# Side-chain changes in a nanobody against a Microbacterium Rieske protein

The starting design was a nanobody that lay with its CDR3 loop along a strand of the target, a Rieske domain-containing protein from Microbacterium. All structures and outcomes here were computed, not measured by experiment.

Target: MTLVARPETDRPETAAPAAGSASGWVRVCALSDLEVERGRAALLGGATQVALFLLTDGTVRAVSNYDPYGGANVLSRGIVGTKSLGNTATPSGNTPPGYSDDDGAREDVPTIASPLHKQAWDLRTGMVVETQGKDARDIPVFPVAVSDGDVYIKWDGARS

Starting nanobody: EVQLVESGGGVVQPGGSLRLSCAASGFTISSNIMYWYRQAAGIERELIASINWLGSTNYVKSVKGRFTISRDNSENTMYLQMNSLRAEDTGLYYCAKPEVFYLDEEGGAYTSKFYWGQGTLVTVSS

Folding the sequences together gives this model.
Amino acid sequence: MTLVARPETDRPETAAPAAGSASGWVRVCALSDLEVERGRAALLGGATQVALFLLTDGTVRAVSNYDPYGGANVLSRGIVGTKSLGNTATPSGNTPPGYSDDDGAREDVPTIASPLHKQAWDLRTGMVVETQGKDARDIPVFPVAVSDGDVYIKWDGARS
Amino acid sequence: EVQLVESGGGVVQPGGSLRLSCAASGFTISSNIMYWYRQAAGIERELIASINWLGSTNYVKSVKGRFTISRDNSENTMYLQMNSLRAEDTGLYYCAKPEVFYLDEEGGAYTSKFYWGQGTLVTVSS
């Protein structure tokens, strides 16, 4: 977890979840519905499939379930892993606030590998980290909020 | 109504030990990330330890190896076991719960506003 206090002025606002998601936050599951390093698919608005991953550090990541190389909604069935990007792989000084390591940090990122052709993506950003020799194709990511054991995704219902 | 009540503070000599408790009501400790903070006189509160819904813990370097955060879900209570206490550990100790824990599209993790207890005073005197 972060040891650096940051102002909340740049953070997404979350409306009271019991009243629905006036600010674009949609409840997708209970935190207890997720298993560590096992993906779960969720359907938003009847058309948008997202893949949810509970990681070993307790964070929940949400990405599109669509594999742009394989052409199918399968990423929730993929394999969670990690990839070392080294100290120079992290973009600038954007260290996530939930991480507190003062020792010369290496950037180990959580990944999801497609079950179809083994392309893999950074679960935090959706950037492809393994193309298997093909062109780069990133995947969408979604902001996640956890409130009292409930998992929410920020999703613009105007997109399909 | 969310309430947090700290207890267990007191006066102790350097090298001694104390165990702090944070009794929670109005929410379930195990469904949240929970924090311990401390505040020395004239200084802003500082985070010292956290425990999340998987039971994973994190500590700042100044307390790592000396302090242990834990919880008892049947009692809805979080603890801070403090060993090998030093004069610089003197301060008011608070437990804290964020209303919401966020993850953004850039991999950032943030917390919303906190609910705080009243604090329990720890004095390490020599």

Numbering is sequential along each chain, and residues are the nanobody's unless marked as the target's. In CDR3, Phe101 and Leu103 made backbone hydrogen bonds with target Val146 and Val144, Tyr102 lay against target Thr14, Trp25 and Ala145, and Lys97 formed a salt bridge with target Asp148. From CDR2, Trp53 nestled against target Leu31, Gly58 and Val146. In CDR1, Ser31 and Asn32 hydrogen-bonded to target Gly149 and Asp148.

## 1. Ser50Phe, Glu99Asn and Val100Leu

This candidate ranked far worse than the start. Phe50 reached target Asn94, Pro96 and Tyr99, where serine had no steady partner. Asn99 kept the backbone bond to target Ser147, while Leu100 traded target Ala145 for Pro17. The added bulk may have caused the accompanying shift in pose, but no change was isolated.

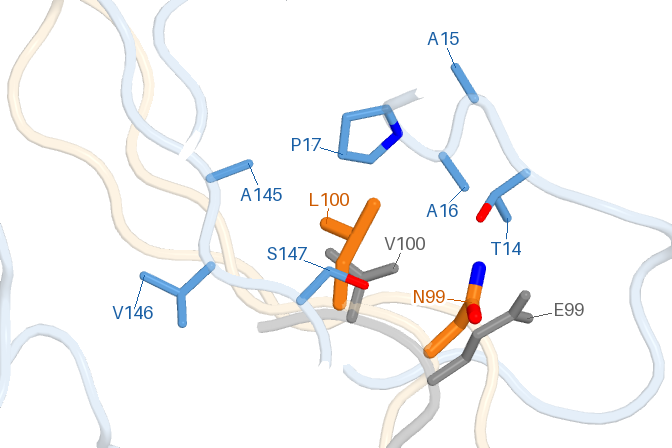
Val100Leu and Glu99Asn near target Pro17, Ala145 and Ser147, with old side chains gray, new ones orange and target residues blue. The close-ups each come from a single predicted structure, whose polar contacts are dashed; a bond that most other predictions lack is treated as absent in the text.

## 2. Tyr35Gly and Glu105Met

The pair gave a predicted gain and became the running best. Position 35 had no steady contact either way. Glu105 had rested on target Val141 and Pro143, whereas methionine only grazed target Arg61, Arg124 and Thr125. The nanobody shifted and picked up target Thr2 and Leu3, which may have mattered more than either side chain's own contacts.

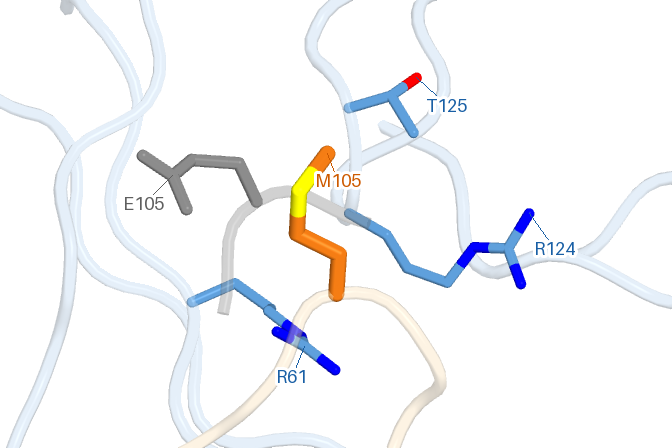
Glu105Met near target Arg61, Arg124 and Thr125, with the old binder laid onto the new pose.

## 3. Ala109Gln

Predicted binding was about the same, so alanine stayed. Its backbone bond with target Arg6 gave way to glutamine packing against target Met1, apparently an even trade along the target's N-terminus.

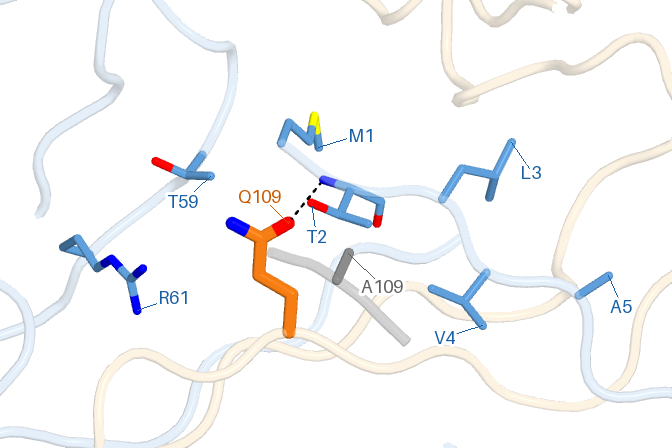
Ala109Gln beside target Met1 through Ala5.

## 4. Val100Leu

On its own, Val100Leu was expected to hurt. Valine had touched target Ala16 and Pro17, while leucine touched target Pro17 and Ala145. The pose moved and CDR2 lost contacts, suggesting that the longer side chain fitted only by displacing the nanobody.

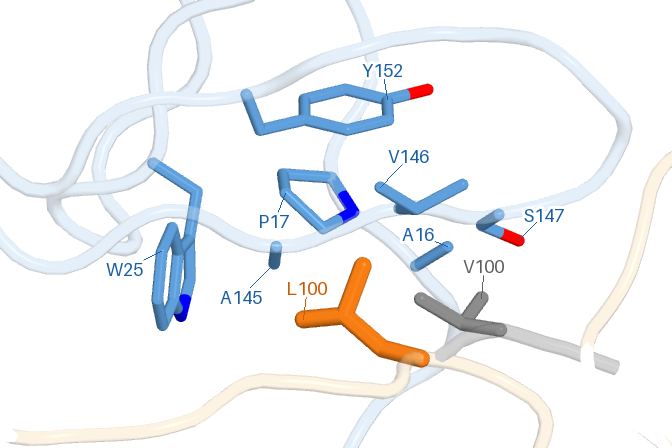
Val100Leu among target Ala16, Pro17 and Ala145.

## 5. Phe101His and Gly107Ser

These changes left the ranking essentially level and were not kept. Histidine swapped packing on target Ala5 for Leu3 and Val146 and preserved the backbone bond, which may explain the tolerance. Ser107 found no steady partner, but glycine had only brushed target Arg61 and Arg124.

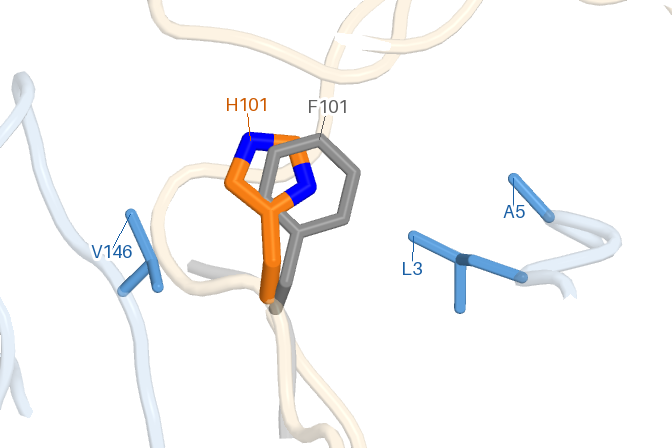
Phe101His with target Leu3, Ala5 and Val146.

## 6. Lys97Val and Tyr102Asp

The predicted loss was large, and the candidate could not be placed reliably on the target. Valine could not replace lysine's salt bridge to target Asp148, and aspartate put a charge where a ring had covered target Trp25 and Ala145. Either change, or both, could have been responsible.

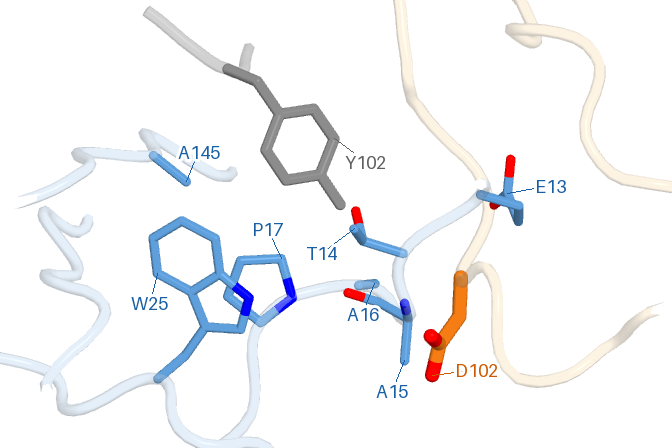
Tyr102Asp laid onto the earlier design's pose, near target Ala15, Trp25 and Ala145.

## 7. Trp53Phe

With Trp53Phe, the nanobody was predicted to bind much more weakly. Phenylalanine still reached target Leu31 and Gly58 and added target Leu54, but it lost target Leu3, Val146 and the hydrogen bond to the Gly58 backbone. The pose shifted too. This site probably suited tryptophan because the indole offers both a broad face and an NH donor.

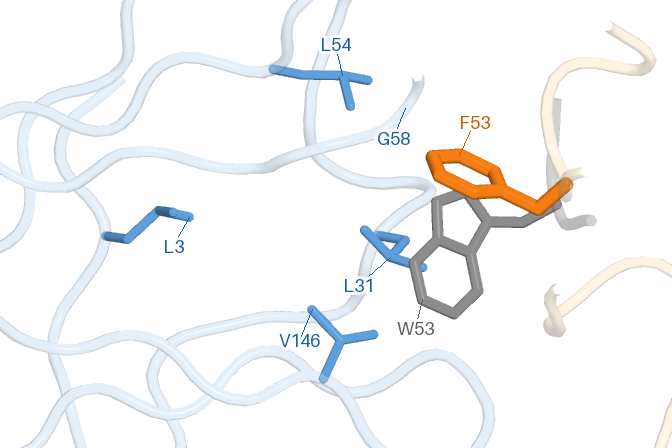
Trp53Phe among target Leu31, Leu54, Gly58 and Val146.

## 8. Ser50Gly and Phe101Asp

This pair ranked worse than the running best. Gly50 gave up only faint contact with target Leu3 and Val4. Asp101 kept the backbone pairing and bonded to the backbone of target Asp148, but the packing on target Ala5 and the Lys97 salt bridge disappeared. A new negative charge near that acidic residue may have been unfavorable.

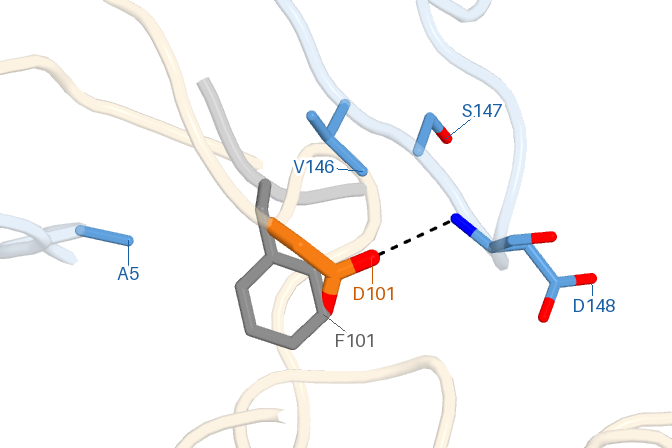
Phe101Asp near target Ala5, Val146 and Asp148.

## 9. Tyr102His

Predicted binding was weaker with Tyr102His. Histidine stayed against target Trp25 but no longer reached Ala145, and the hydrogen bond moved from the backbone of target Ala15 to Glu13. The smaller, more polar ring presumably covered this patch less well.

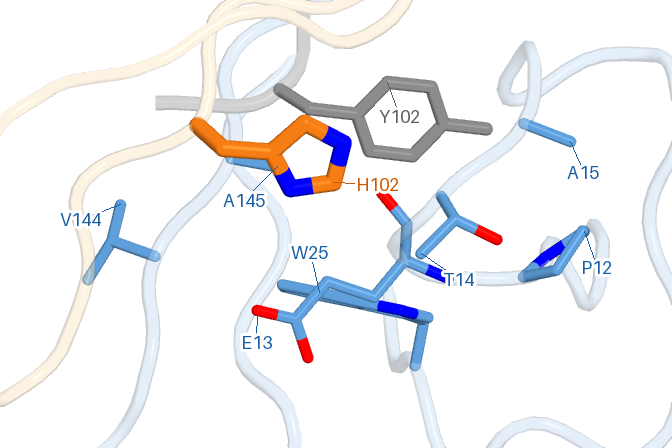
Tyr102His with target Glu13, Ala15, Trp25 and Ala145.

## 10. Phe114Asp

Phe114Asp brought a predicted loss. The ring had leaned on target Ala5, whereas aspartate made no lasting contact, and the nanobody shifted. A carboxylate was probably a poor partner for that small nonpolar side chain.

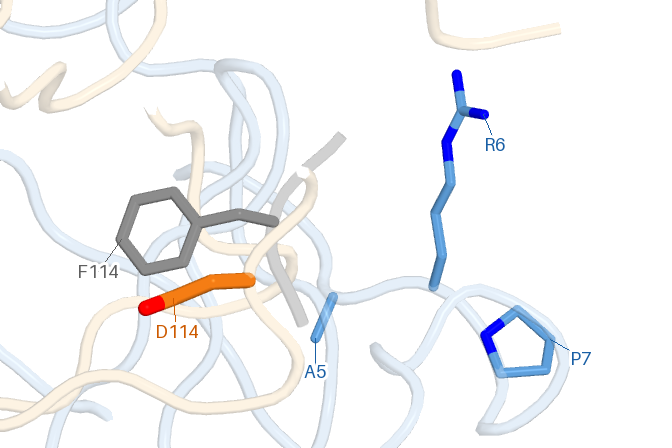
Phe114Asp beside target Ala5, Arg6 and Pro7.

## 11. Lys97Asp and Phe114Tyr

Together these ranked far worse, and no dependable pose emerged. Lys97Asp reversed the charge facing target Asp148, while Phe114Tyr added a hydroxyl to the ring that had touched target Ala5. Repulsion was a plausible cause, although Lys97 was never changed alone.

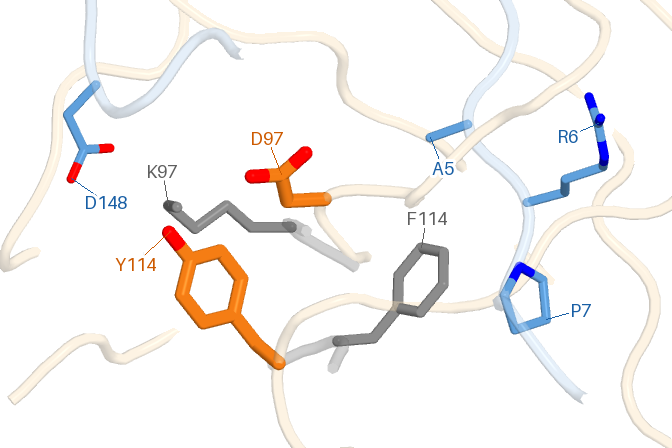
Lys97Asp and Phe114Tyr laid onto the earlier design's pose, near target Asp148 and Ala5.

## 12. Gly107Trp and Tyr110Arg

The candidate roughly tied with the running best and was not carried forward. Tryptophan reached target Pro96 and Tyr99 from a position that had made little contact, while arginine lost tyrosine's packing on target Arg6, Glu8 and Arg11. The two effects may have cancelled.

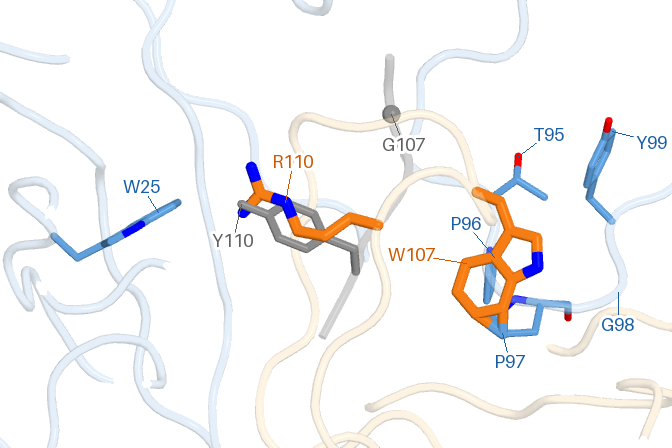
Gly107Trp and Tyr110Arg with target Trp25, Pro96 and Tyr99, the old binder laid onto the new pose.

## 13. Gly107Tyr

Gly107Tyr was expected to help, and it joined Gly35 and Met105 in the running best. In a shifted pose, tyrosine lay against target Arg6, Asp10, Arg11 and Pro12, and its backbone bonded to that Arg6. A ring with a polar tip likely suited this charged loop, supplying surface that glycine lacked.

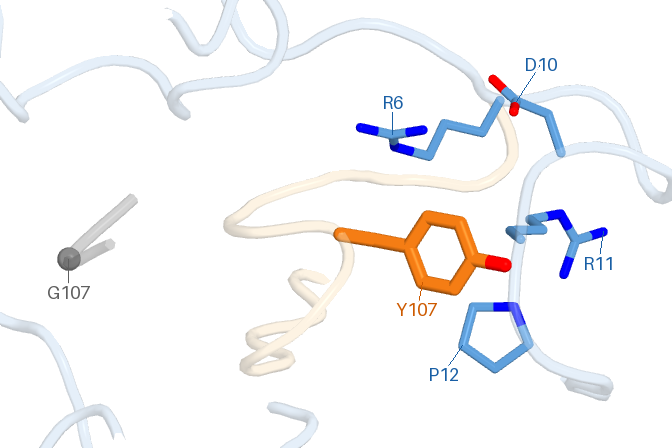
Gly107Tyr with target Arg6, Asp10, Arg11 and Pro12, the old binder laid onto the new pose.

## 14. Gly35Tyr, Leu103Phe and Met105Pro

This candidate was predicted to bind more tightly and became the running best. The restored Tyr35 still had no steady contact. Phe103 kept the backbone bond to target Val144 and packed against target Thr59, Val60 and Val144, where leucine had met Thr59 and Arg61. Pro105 sat on target Val141, Phe142 and Pro143, replacing methionine's contacts with Thr125 and Val141. A closer fit to this nonpolar stretch could explain the gain, though the changes were not separated.

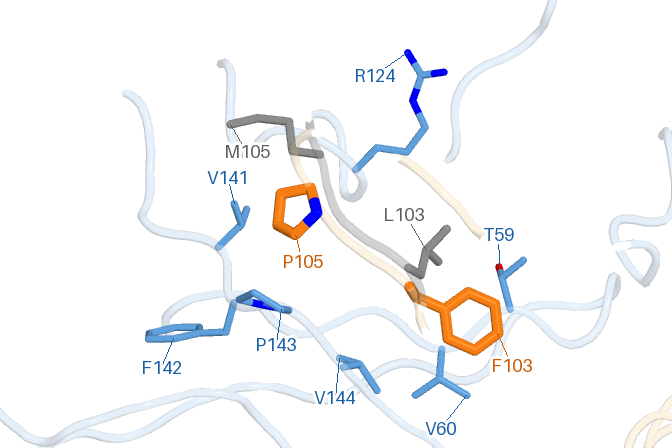
Leu103Phe and Met105Pro near target Thr59, Val60 and Val141 through Val144.

## 15. Phe101Met

Phe101Met made little difference to the ranking, so phenylalanine remained. Both residues held target Val146 through the backbone, a bond that needed no aromatic ring.

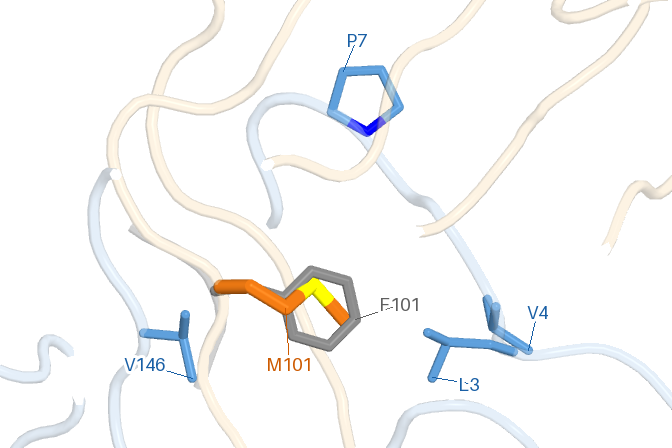
Phe101Met near target Leu3, Pro7 and Val146.

## 16. Tyr35Trp and Gly108Glu

The combination was expected to hurt. Trp35 gained a contact with target Ala5 that tyrosine had lacked, and position 108 went from skimming target Asn94 to skimming Arg61. The pose moved, but these contacts did not explain the loss.

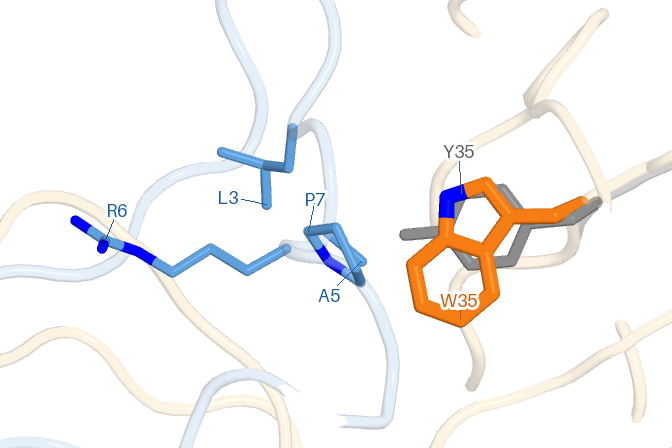
Tyr35Trp beside target Leu3, Ala5, Arg6 and Pro7.

## 17. Asn32Gln

Asn32Gln was about neutral for predicted binding and was not adopted. Glutamine lost the hydrogen bond to target Asp148, and Ser31 lost its bond to target Gly149, while Val100 gained contact with target Ser147. Those CDR1 bonds seemed either minor or replaceable.

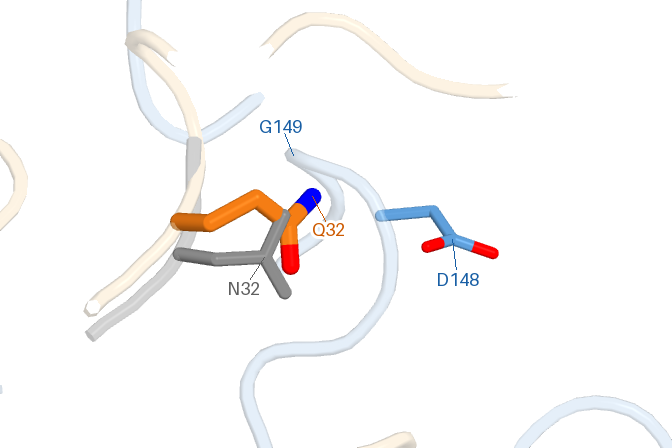
Asn32Gln next to target Asp148 and Gly149.

## The overall best and what this target wants

Candidate 14 was the overall best and ranked far better than the start. With Tyr35 restored, its net changes were Leu103Phe, Glu105Pro and Gly107Tyr.

Final nanobody: EVQLVESGGGVVQPGGSLRLSCAASGFTISSNIMYWYRQAAGIERELIASINWLGSTNYVKSVKGRFTISRDNSENTMYLQMNSLRAEDTGLYYCAKPEVFYFDPEYGAYTSKFYWGQGTLVTVSS

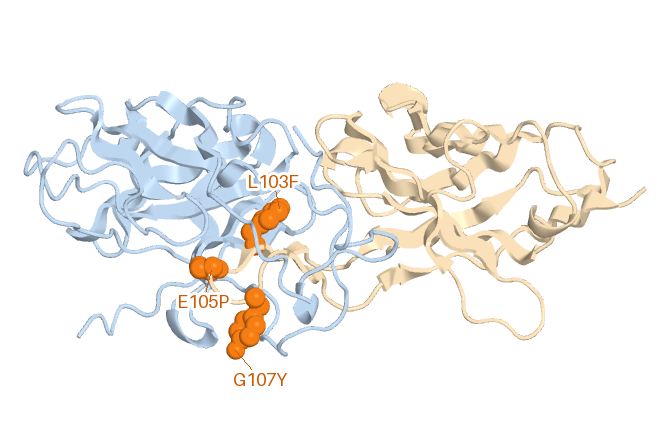
The final complex, with the target pale blue, the binder pale orange and side chains that differ from the start as orange spheres.

The predictions favored a CDR3 whose backbone paired with target Val144 and Val146, supported by large aromatics: Trp53 against target Leu31 and Gly58, and Tyr102 across target Trp25 and Ala145. They also favored tyrosine at 107 near target Pro12 and, as a set with Tyr35, Phe103 and Pro105 along target Val141 through Val144. Position 101 was more permissive, accepting methionine or, in a paired change, histidine.

The predictions argued against smaller rings at 53 or 102, leucine at 100 and aspartate at 114. Candidates with aspartate at 101 or 102, or without Lys97, also ranked worse, though each carried a second change. Keeping Lys97 was therefore the cautious choice, even though its salt bridge was absent from the final modelled interface.